Nanobody variants against a cyanobacterial DUF4160 protein

The target is a DUF4160 domain-containing protein from Cyanobacteriota, or possibly one domain of it: MPEVTRFYGIVIKIFFADHPPPHFHAVYGEYNALVGIESLKIIEGDLPSRAEKMVIEWATLYQKELLNMWNSQEFNKLPPLK

The starting binder is a nanobody (VHH): QVQLQESGGGLVQPGGSLRLSCAASGFTSDFFWLSWVRQAPGEGREWVSDIFVATGGIFYADSVKGRFTIARDNVKNTLYLLMDSLKSDDTAVYYCAREDSVTGLLEYYYDHWGQGTQVTVSS

A model of the two together, with the target as the first chain:
Amino acid sequence: MPEVTRFYGIVIKIFFADHPPPHFHAVYGEYNALVGIESLKIIEGDLPSRAEKMVIEWATLYQKELLNMWNSQEFNKLPPLK
Amino acid sequence: QVQLQESGGGLVQPGGSLRLSCAASGFTSDFFWLSWVRQAPGEGREWVSDIFVATGGIFYADSVKGRFTIARDNVKNTLYLLMDSLKSDDTAVYYCAREDSVTGLLEYYYDHWGQGTQVTVSS
Repeated sequence: MPEVTRFYGIVIKIFFADHPPPHFHAVYGEYNALVGIESLKIIEGDLPSRAEKMVIEWATLYQKELLNMWNSQEFNKLPPLK
Repeated sequence: QVQLQESGGGLVQPGGSLRLSCAASGFTSDFFWLSWVRQAPGEGREWVSDIFVATGGIFYADSVKGRFTIARDNVKNTLYLLMDSLKSDDTAVYYCAREDSVTGLLEYYYDHWGQGTQVTVSS
């Protein structure tokens, strides 16, 4: 499972051979959530509120790149949330 | 310059409603959070609700879910807090505040604050 980036204890991963809609995984300690790339909302799982806010900020910055990776099925690392 | 100014506070009976407003100006981007934060007498600050301006994403503290509604008018650059079913423990000074980014630090870092507006719920 390729790791796209990590920041502040949150790990972002993406699977390409998976079901729609386009999504990524956010892992924070014992929490695991699937986040829609287009909606920028948790579609499955859960995150603490502060972690979810960081994921939303990061994914807002890189939404186009995330969608491009999903559609092309070509993995690229992305910068962490600074 | 970023400027925040609250209004709409007052005295209300338990079960009553109020609408707070925050006139917000001077922003150069939409990549930030606008928040309502309250402080009761002799207590620390308590986060109430916020909105991420770039996406409109909204969050509430558990203590106010289902009773308070945050909204933003982008044309008027005004943040609102609609407070329903008010209780005596909602009595506080309510601040409008900006958080530039939530990046990984301690719970809250607000870089701009309004002067606050008093809400008093008399029992």

The site is mostly a helical stretch of the target, where charged Arg50, Lys53 and Glu57 lie among Met54, Ile56, Thr60 and Leu61. The binder lays aromatic side chains from CDR1 and CDR2 along it, while CDR3 reaches target Arg50, Glu57 and the loop residue Tyr8. Numbering is sequential along each chain and follows no antibody scheme. Every structure and every effect on binding described here is computed, not measured.

The first variant changes two CDR3 residues, Ser101 to Asn and Thr103 to Trp, and is a poorer predicted binder than the start. Binder Ser101 hydrogen-bonds to target Glu57, and Thr103 rests against the target's Tyr8 and Leu81. The variant cannot be placed reliably on the target, so its contacts are unknown. Both replacements are larger, and either might crowd the loop.

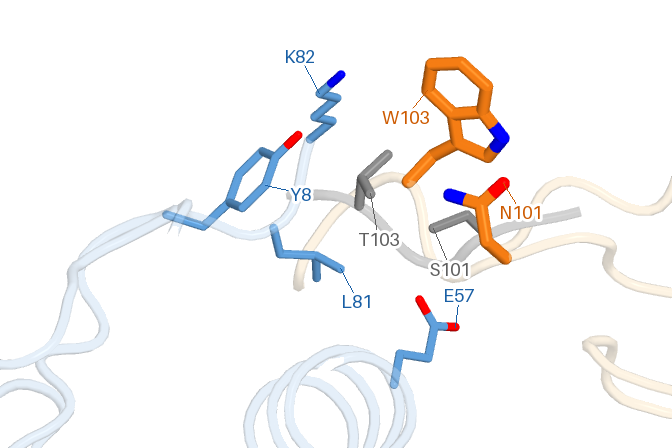
Binder Ser101 to Asn and Thr103 to Trp near target Tyr8, Glu57 and Leu81, with old side chains gray, new ones orange and target residues blue. Only one of the repeated predictions is pictured each time, with dashes for its possible hydrogen bonds; the discussion ignores those that don't recur across predictions.

Shortening two CDR3 acids, Glu99 to Asp and Glu107 to Asp, gives a much poorer predicted binder. Both original residues engage target Arg50, the first through a salt bridge and the second through a backbone hydrogen bond. Aspartate keeps the charge but is a methylene shorter, so the bridge may be out of reach. With no dependable structure, I cannot separate the two mutations.

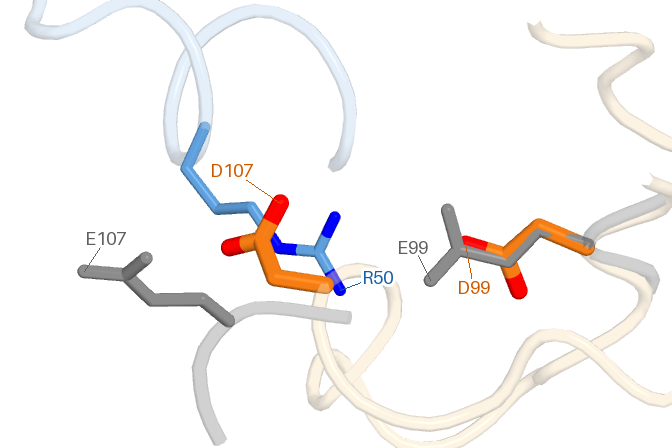
Binder Glu99 to Asp and Glu107 to Asp beside target Arg50, overlaid on the starting pose.

With Ser101 to Glu and Glu107 to Gln, the nanobody is again a far poorer predicted binder than the start. No clear binding mode emerges, but the first mutation would put a carboxylate where serine hydrogen-bonds to target Glu57, so repulsion is plausible. Glutamine could in principle keep the backbone bond to target Arg50, although it removes a negative charge near that arginine.

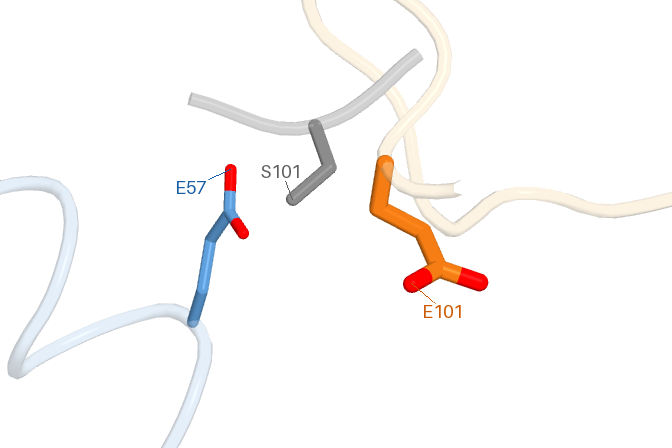
Binder Ser101 to Glu next to target Glu57, superimposed on the starting pose.

Asp50 to Asn in CDR2, together with Tyr108 to Phe in CDR3, makes a much poorer predicted binder. Binder Asp50 forms a salt bridge with target Lys53, whereas binder Tyr108 only grazes target Arg50. I suspect the neutralized bridge more than the missing hydroxyl, but the mutations come as a pair and the variant's placement is uncertain.

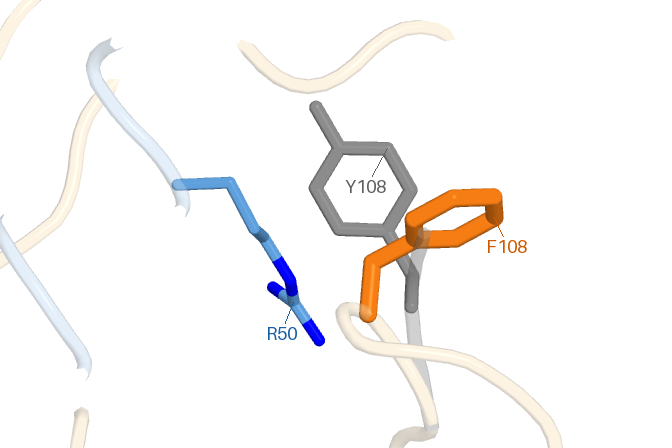
Binder Tyr108 to Phe near target Arg50, laid onto the starting pose.

A single CDR2 mutation, Gly57 to His, yields a better predicted binder. The glycine has no consistent contact with the target. Histidine hydrogen-bonds to the backbone of target Leu40 and lies against Leu40, Lys41 and Ile56. Its ring offers both a flat face and polar nitrogens, which probably suits a spot where hydrophobic side chains adjoin accessible loop backbone. This variant becomes the current lead, and His57 is carried forward.

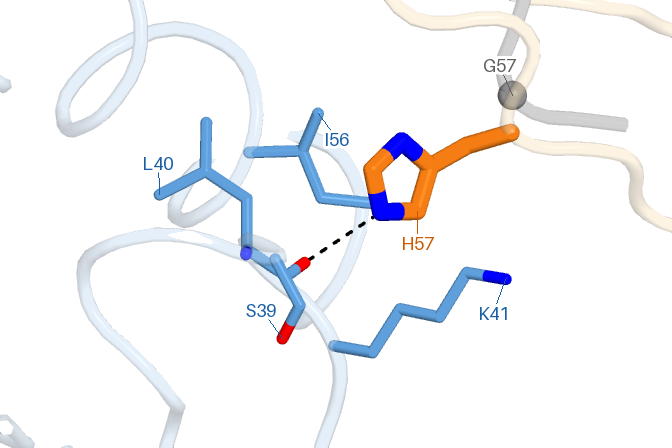
Binder Gly57 to His with target Ser39, Leu40, Lys41 and Ile56.

Nearby in CDR2, Phe59 to His produces a far poorer predicted binder than the current lead. The phenylalanine covers target Ser49, Glu52, Lys53 and Ile56, while the histidine variant has no trustworthy fit. Although most of those target residues are polar, the ring probably sits on their carbon portions and on the isoleucine, a surface less suited to a smaller, more polar ring.

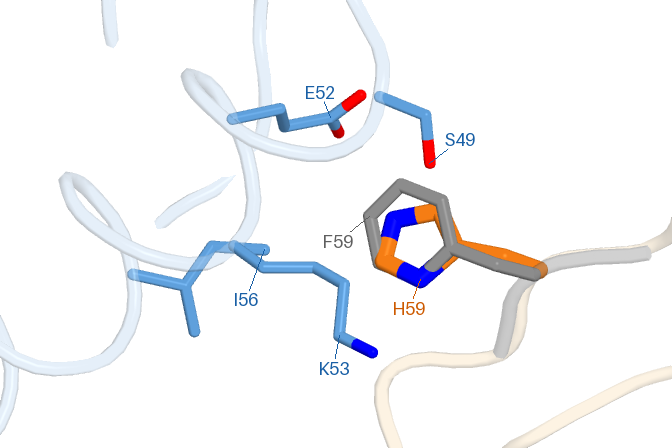
Binder Phe59 to His facing target Ser49, Glu52, Lys53 and Ile56.

The variant carrying Phe52 to Thr, also in CDR2, is a much poorer predicted binder. In the current lead this ring spans target Ile56, Glu57 and Thr60, about a turn of helix. Threonine is probably too short to cover that surface, though the modelled complex is too uncertain to show what it does instead.

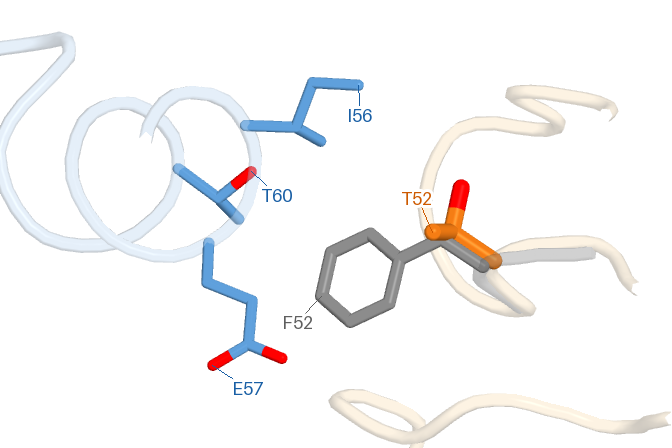
Binder Phe52 to Thr by target Ile56, Glu57 and Thr60, overlaid on the current lead's pose.

Combining Trp33 to Asp in CDR1 with Phe52 to Met also leaves a far poorer predicted binder, with no well-defined position on the target. Binder Trp33 lies against target Lys53 and Glu57 and hydrogen-bonds to the latter. Aspartate would remove both the broad ring and its hydrogen-bond donor, and set one acid against another. Methionine stays hydrophobic but lacks phenylalanine's rigid face, so either mutation could contribute.

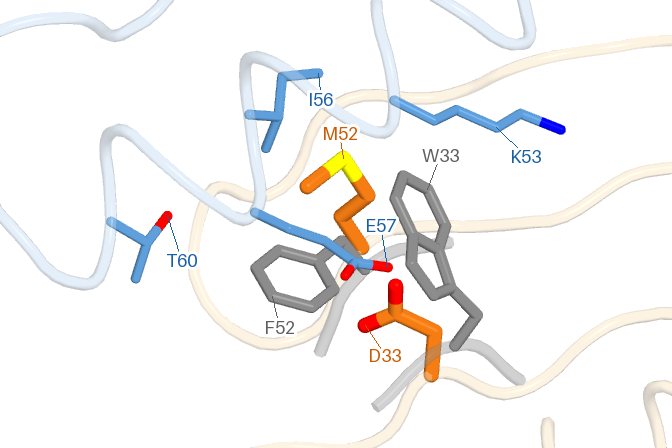
Binder Trp33 to Asp and Phe52 to Met with target Lys53, Ile56, Glu57 and Thr60, in the current lead's pose.

Next come Thr55 to Phe in CDR2 and Glu99 to Trp in CDR3, and the result is a much poorer predicted binder. In the current lead, binder Thr55 only brushes target Leu40, Ile56 and Thr60, while binder Glu99 pairs with target Arg50. The new rings cannot be located with any certainty. Tryptophan cannot make the salt bridge, but added bulk at either position may matter too.

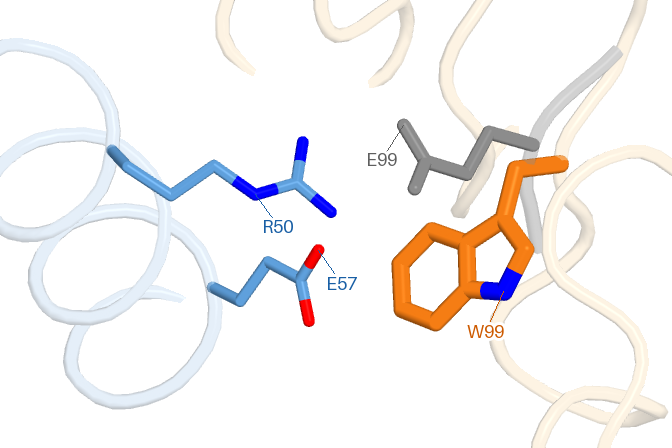
Binder Glu99 to Trp near target Arg50 and Glu57, superimposed on the current lead's pose.

Leu105 to Trp in CDR3 gives about as good a predicted binder as the current lead. The leucine makes only glancing contact with target Arg50 and Met54. Tryptophan settles against target Tyr28, Arg50, Ala51 and Met54 and hydrogen-bonds to the backbone of Tyr8, while binder Gly104 and Leu106 gain backbone hydrogen bonds to target Arg50. The contacts do not explain why this richer interface brings no benefit, and the mutation is not kept.

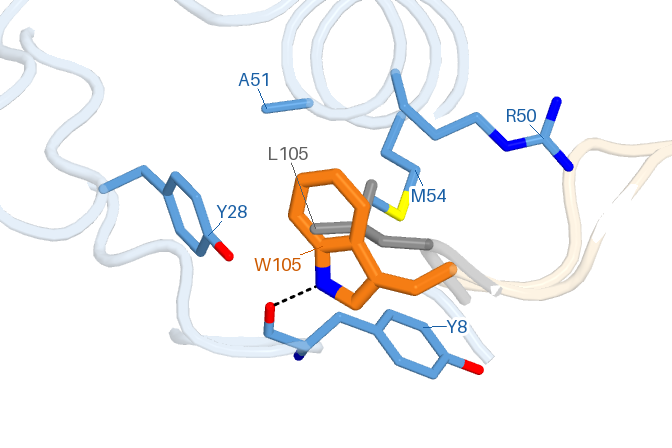
Binder Leu105 to Trp among target Tyr8, Tyr28, Arg50, Ala51 and Met54.

On its own, Thr55 to Tyr makes the nanobody a far poorer predicted binder. The threonine's light contact with target Leu40, Ile56 and Thr60 might suggest a gap to fill, yet the tyrosine variant finds no convincing arrangement. My reading is that there is little room for a large ring here, which would also fit the earlier variant with phenylalanine at this position.

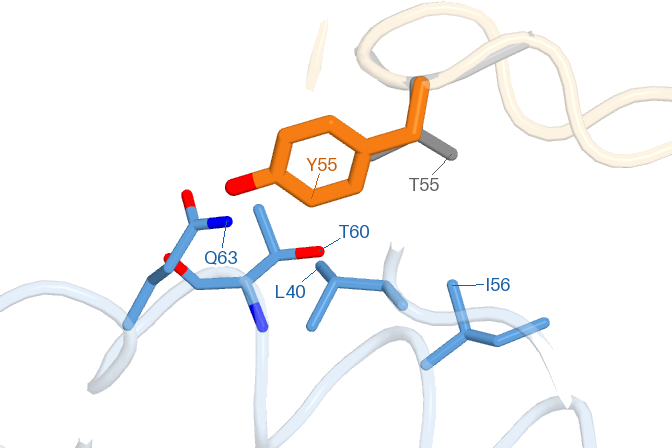
Binder Thr55 to Tyr near target Leu40, Ile56, Thr60 and Gln63, laid onto the current lead's pose.

Changing Phe59 to Asp results in a much poorer predicted binder. The ring that covers target Ser49, Glu52, Lys53 and Ile56 is gone, and no new contacts can be assigned. As with histidine, the likely cost is lost hydrophobic surface, perhaps compounded by a negative charge close to target Glu52.

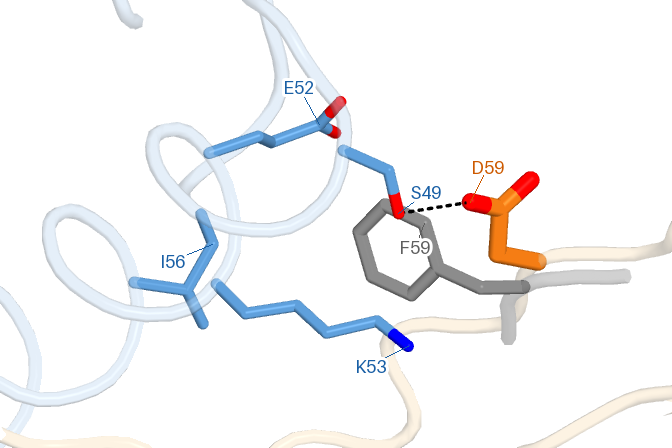
Binder Phe59 to Asp with target Ser49, Glu52, Lys53 and Ile56.

Asp50 to Lys, paired with Thr103 to Leu, gives a far poorer predicted binder whose docking is unresolved. The first mutation turns the binder's partner for target Lys53 into a like charge, and the second alters a contact with target Tyr8. Charge repulsion is the simplest explanation and agrees with the earlier asparagine at binder position 50, though neither variant isolates that position.

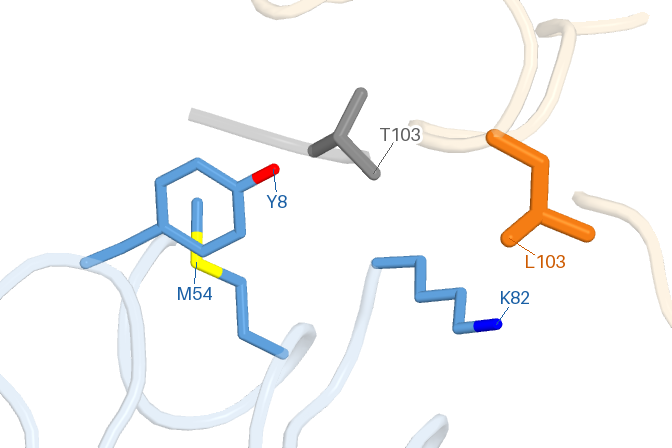
Binder Thr103 to Leu near target Tyr8, Met54 and Lys82, overlaid on the current lead's pose.

In CDR3, Gly104 to Ser produces a much better predicted binder. The glycine only skims target Tyr8 and Met54, whereas the serine makes a backbone hydrogen bond to target Arg50. Binder Leu105 also gains contact with target Ala51, and binder His57 loses its contact with target Lys41. Serine is less flexible than glycine, so it may favor a loop shape that fits around the arginine. A similar bond appears without benefit in the Trp105 variant, so the bond alone is unlikely to be the whole explanation. The current lead now carries His57 and Ser104.

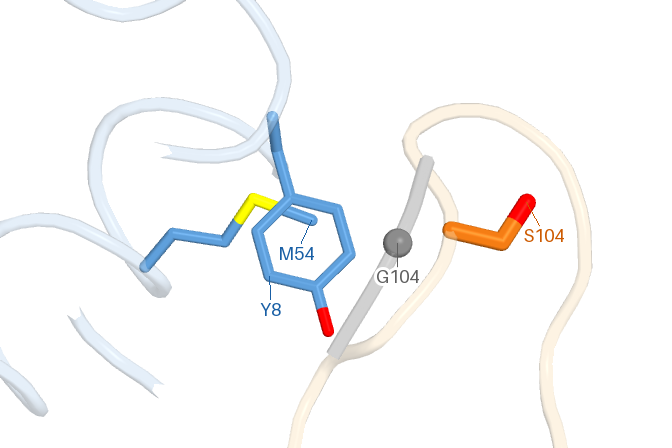
Binder Gly104 to Ser beside target Tyr8 and Met54.

Made on this background, Phe59 to Glu yields a far poorer predicted binder. Glutamate might seem a partner for target Lys53, but no reliable complex supports that, and the ring's packing against target Ser49, Glu52, Lys53 and Ile56 is given up. Histidine, aspartate and glutamate together suggest that this patch prefers a hydrophobic face despite the charges around it.

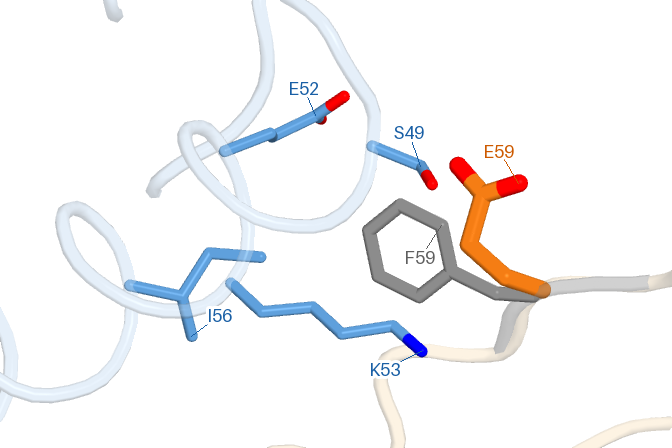
Binder Phe59 to Glu by target Ser49, Glu52, Lys53 and Ile56, superimposed on the current lead's pose.

Two CDR3 mutations, Leu106 to Glu and Tyr110 to Phe, together make a better predicted binder, and both are kept. Neither position touches the target consistently before or after, so direct contacts do not account for the gain. An effect on loop shape or overall charge is possible, but I cannot credit either mutation alone.

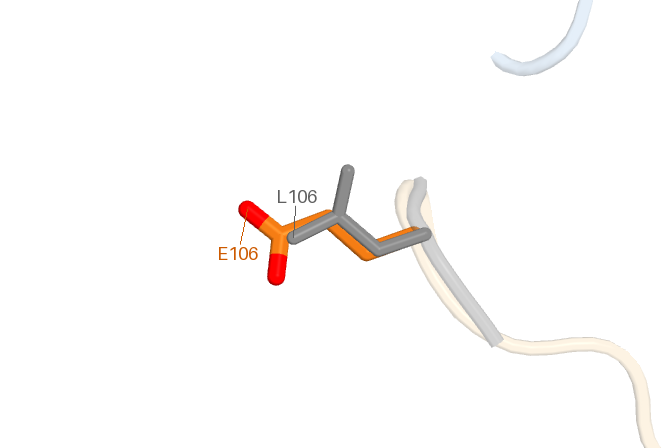
Binder Leu106 to Glu, with no target residue close enough to be drawn.

The best design overall carries Gly57 to His, Gly104 to Ser, Leu106 to Glu and Tyr110 to Phe. It is a much better predicted binder than the start, and its interface is modelled with confidence. Its sequence is: QVQLQESGGGLVQPGGSLRLSCAASGFTSDFFWLSWVRQAPGEGREWVSDIFVATGHIFYADSVKGRFTIARDNVKNTLYLLMDSLKSDDTAVYYCAREDSVTSLEEYYFDHWGQGTQVTVSS

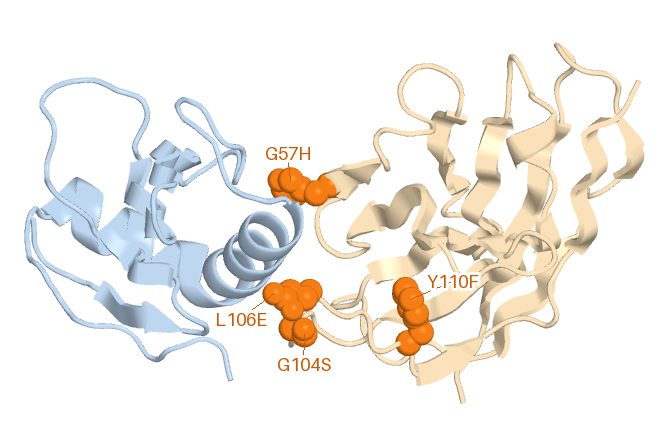
The whole final complex, with the target pale blue, the binder pale orange and side chains that differ from the start as orange spheres.

Against this target, the predictions favor aromatic faces along the helix, supplied by binder Phe31, Trp33, Phe52 and Phe59, with the most direct evidence at positions 52 and 59. They also favor keeping partners for the helix's charges: binder Asp50 for target Lys53, binder Glu99 for target Arg50, and hydrogen bonds from binder Trp33 and Ser101 to target Glu57, although these are only ever mutated in pairs. Histidine at binder position 57 extends the interface to the target's Leu40 loop. In CDR3, Ser104 and Glu107 hold target Arg50 through backbone hydrogen bonds, while binder Val102 and Leu105 provide hydrophobic contact with that arginine and target Met54.

The predictions disfavor small or polar replacements for binder Phe52 and Phe59, a large ring at position 55, and variants that disturb the salt bridges or bring an acid up to target Glu57. Extra bulk at binder position 105 adds contacts without improving predicted binding.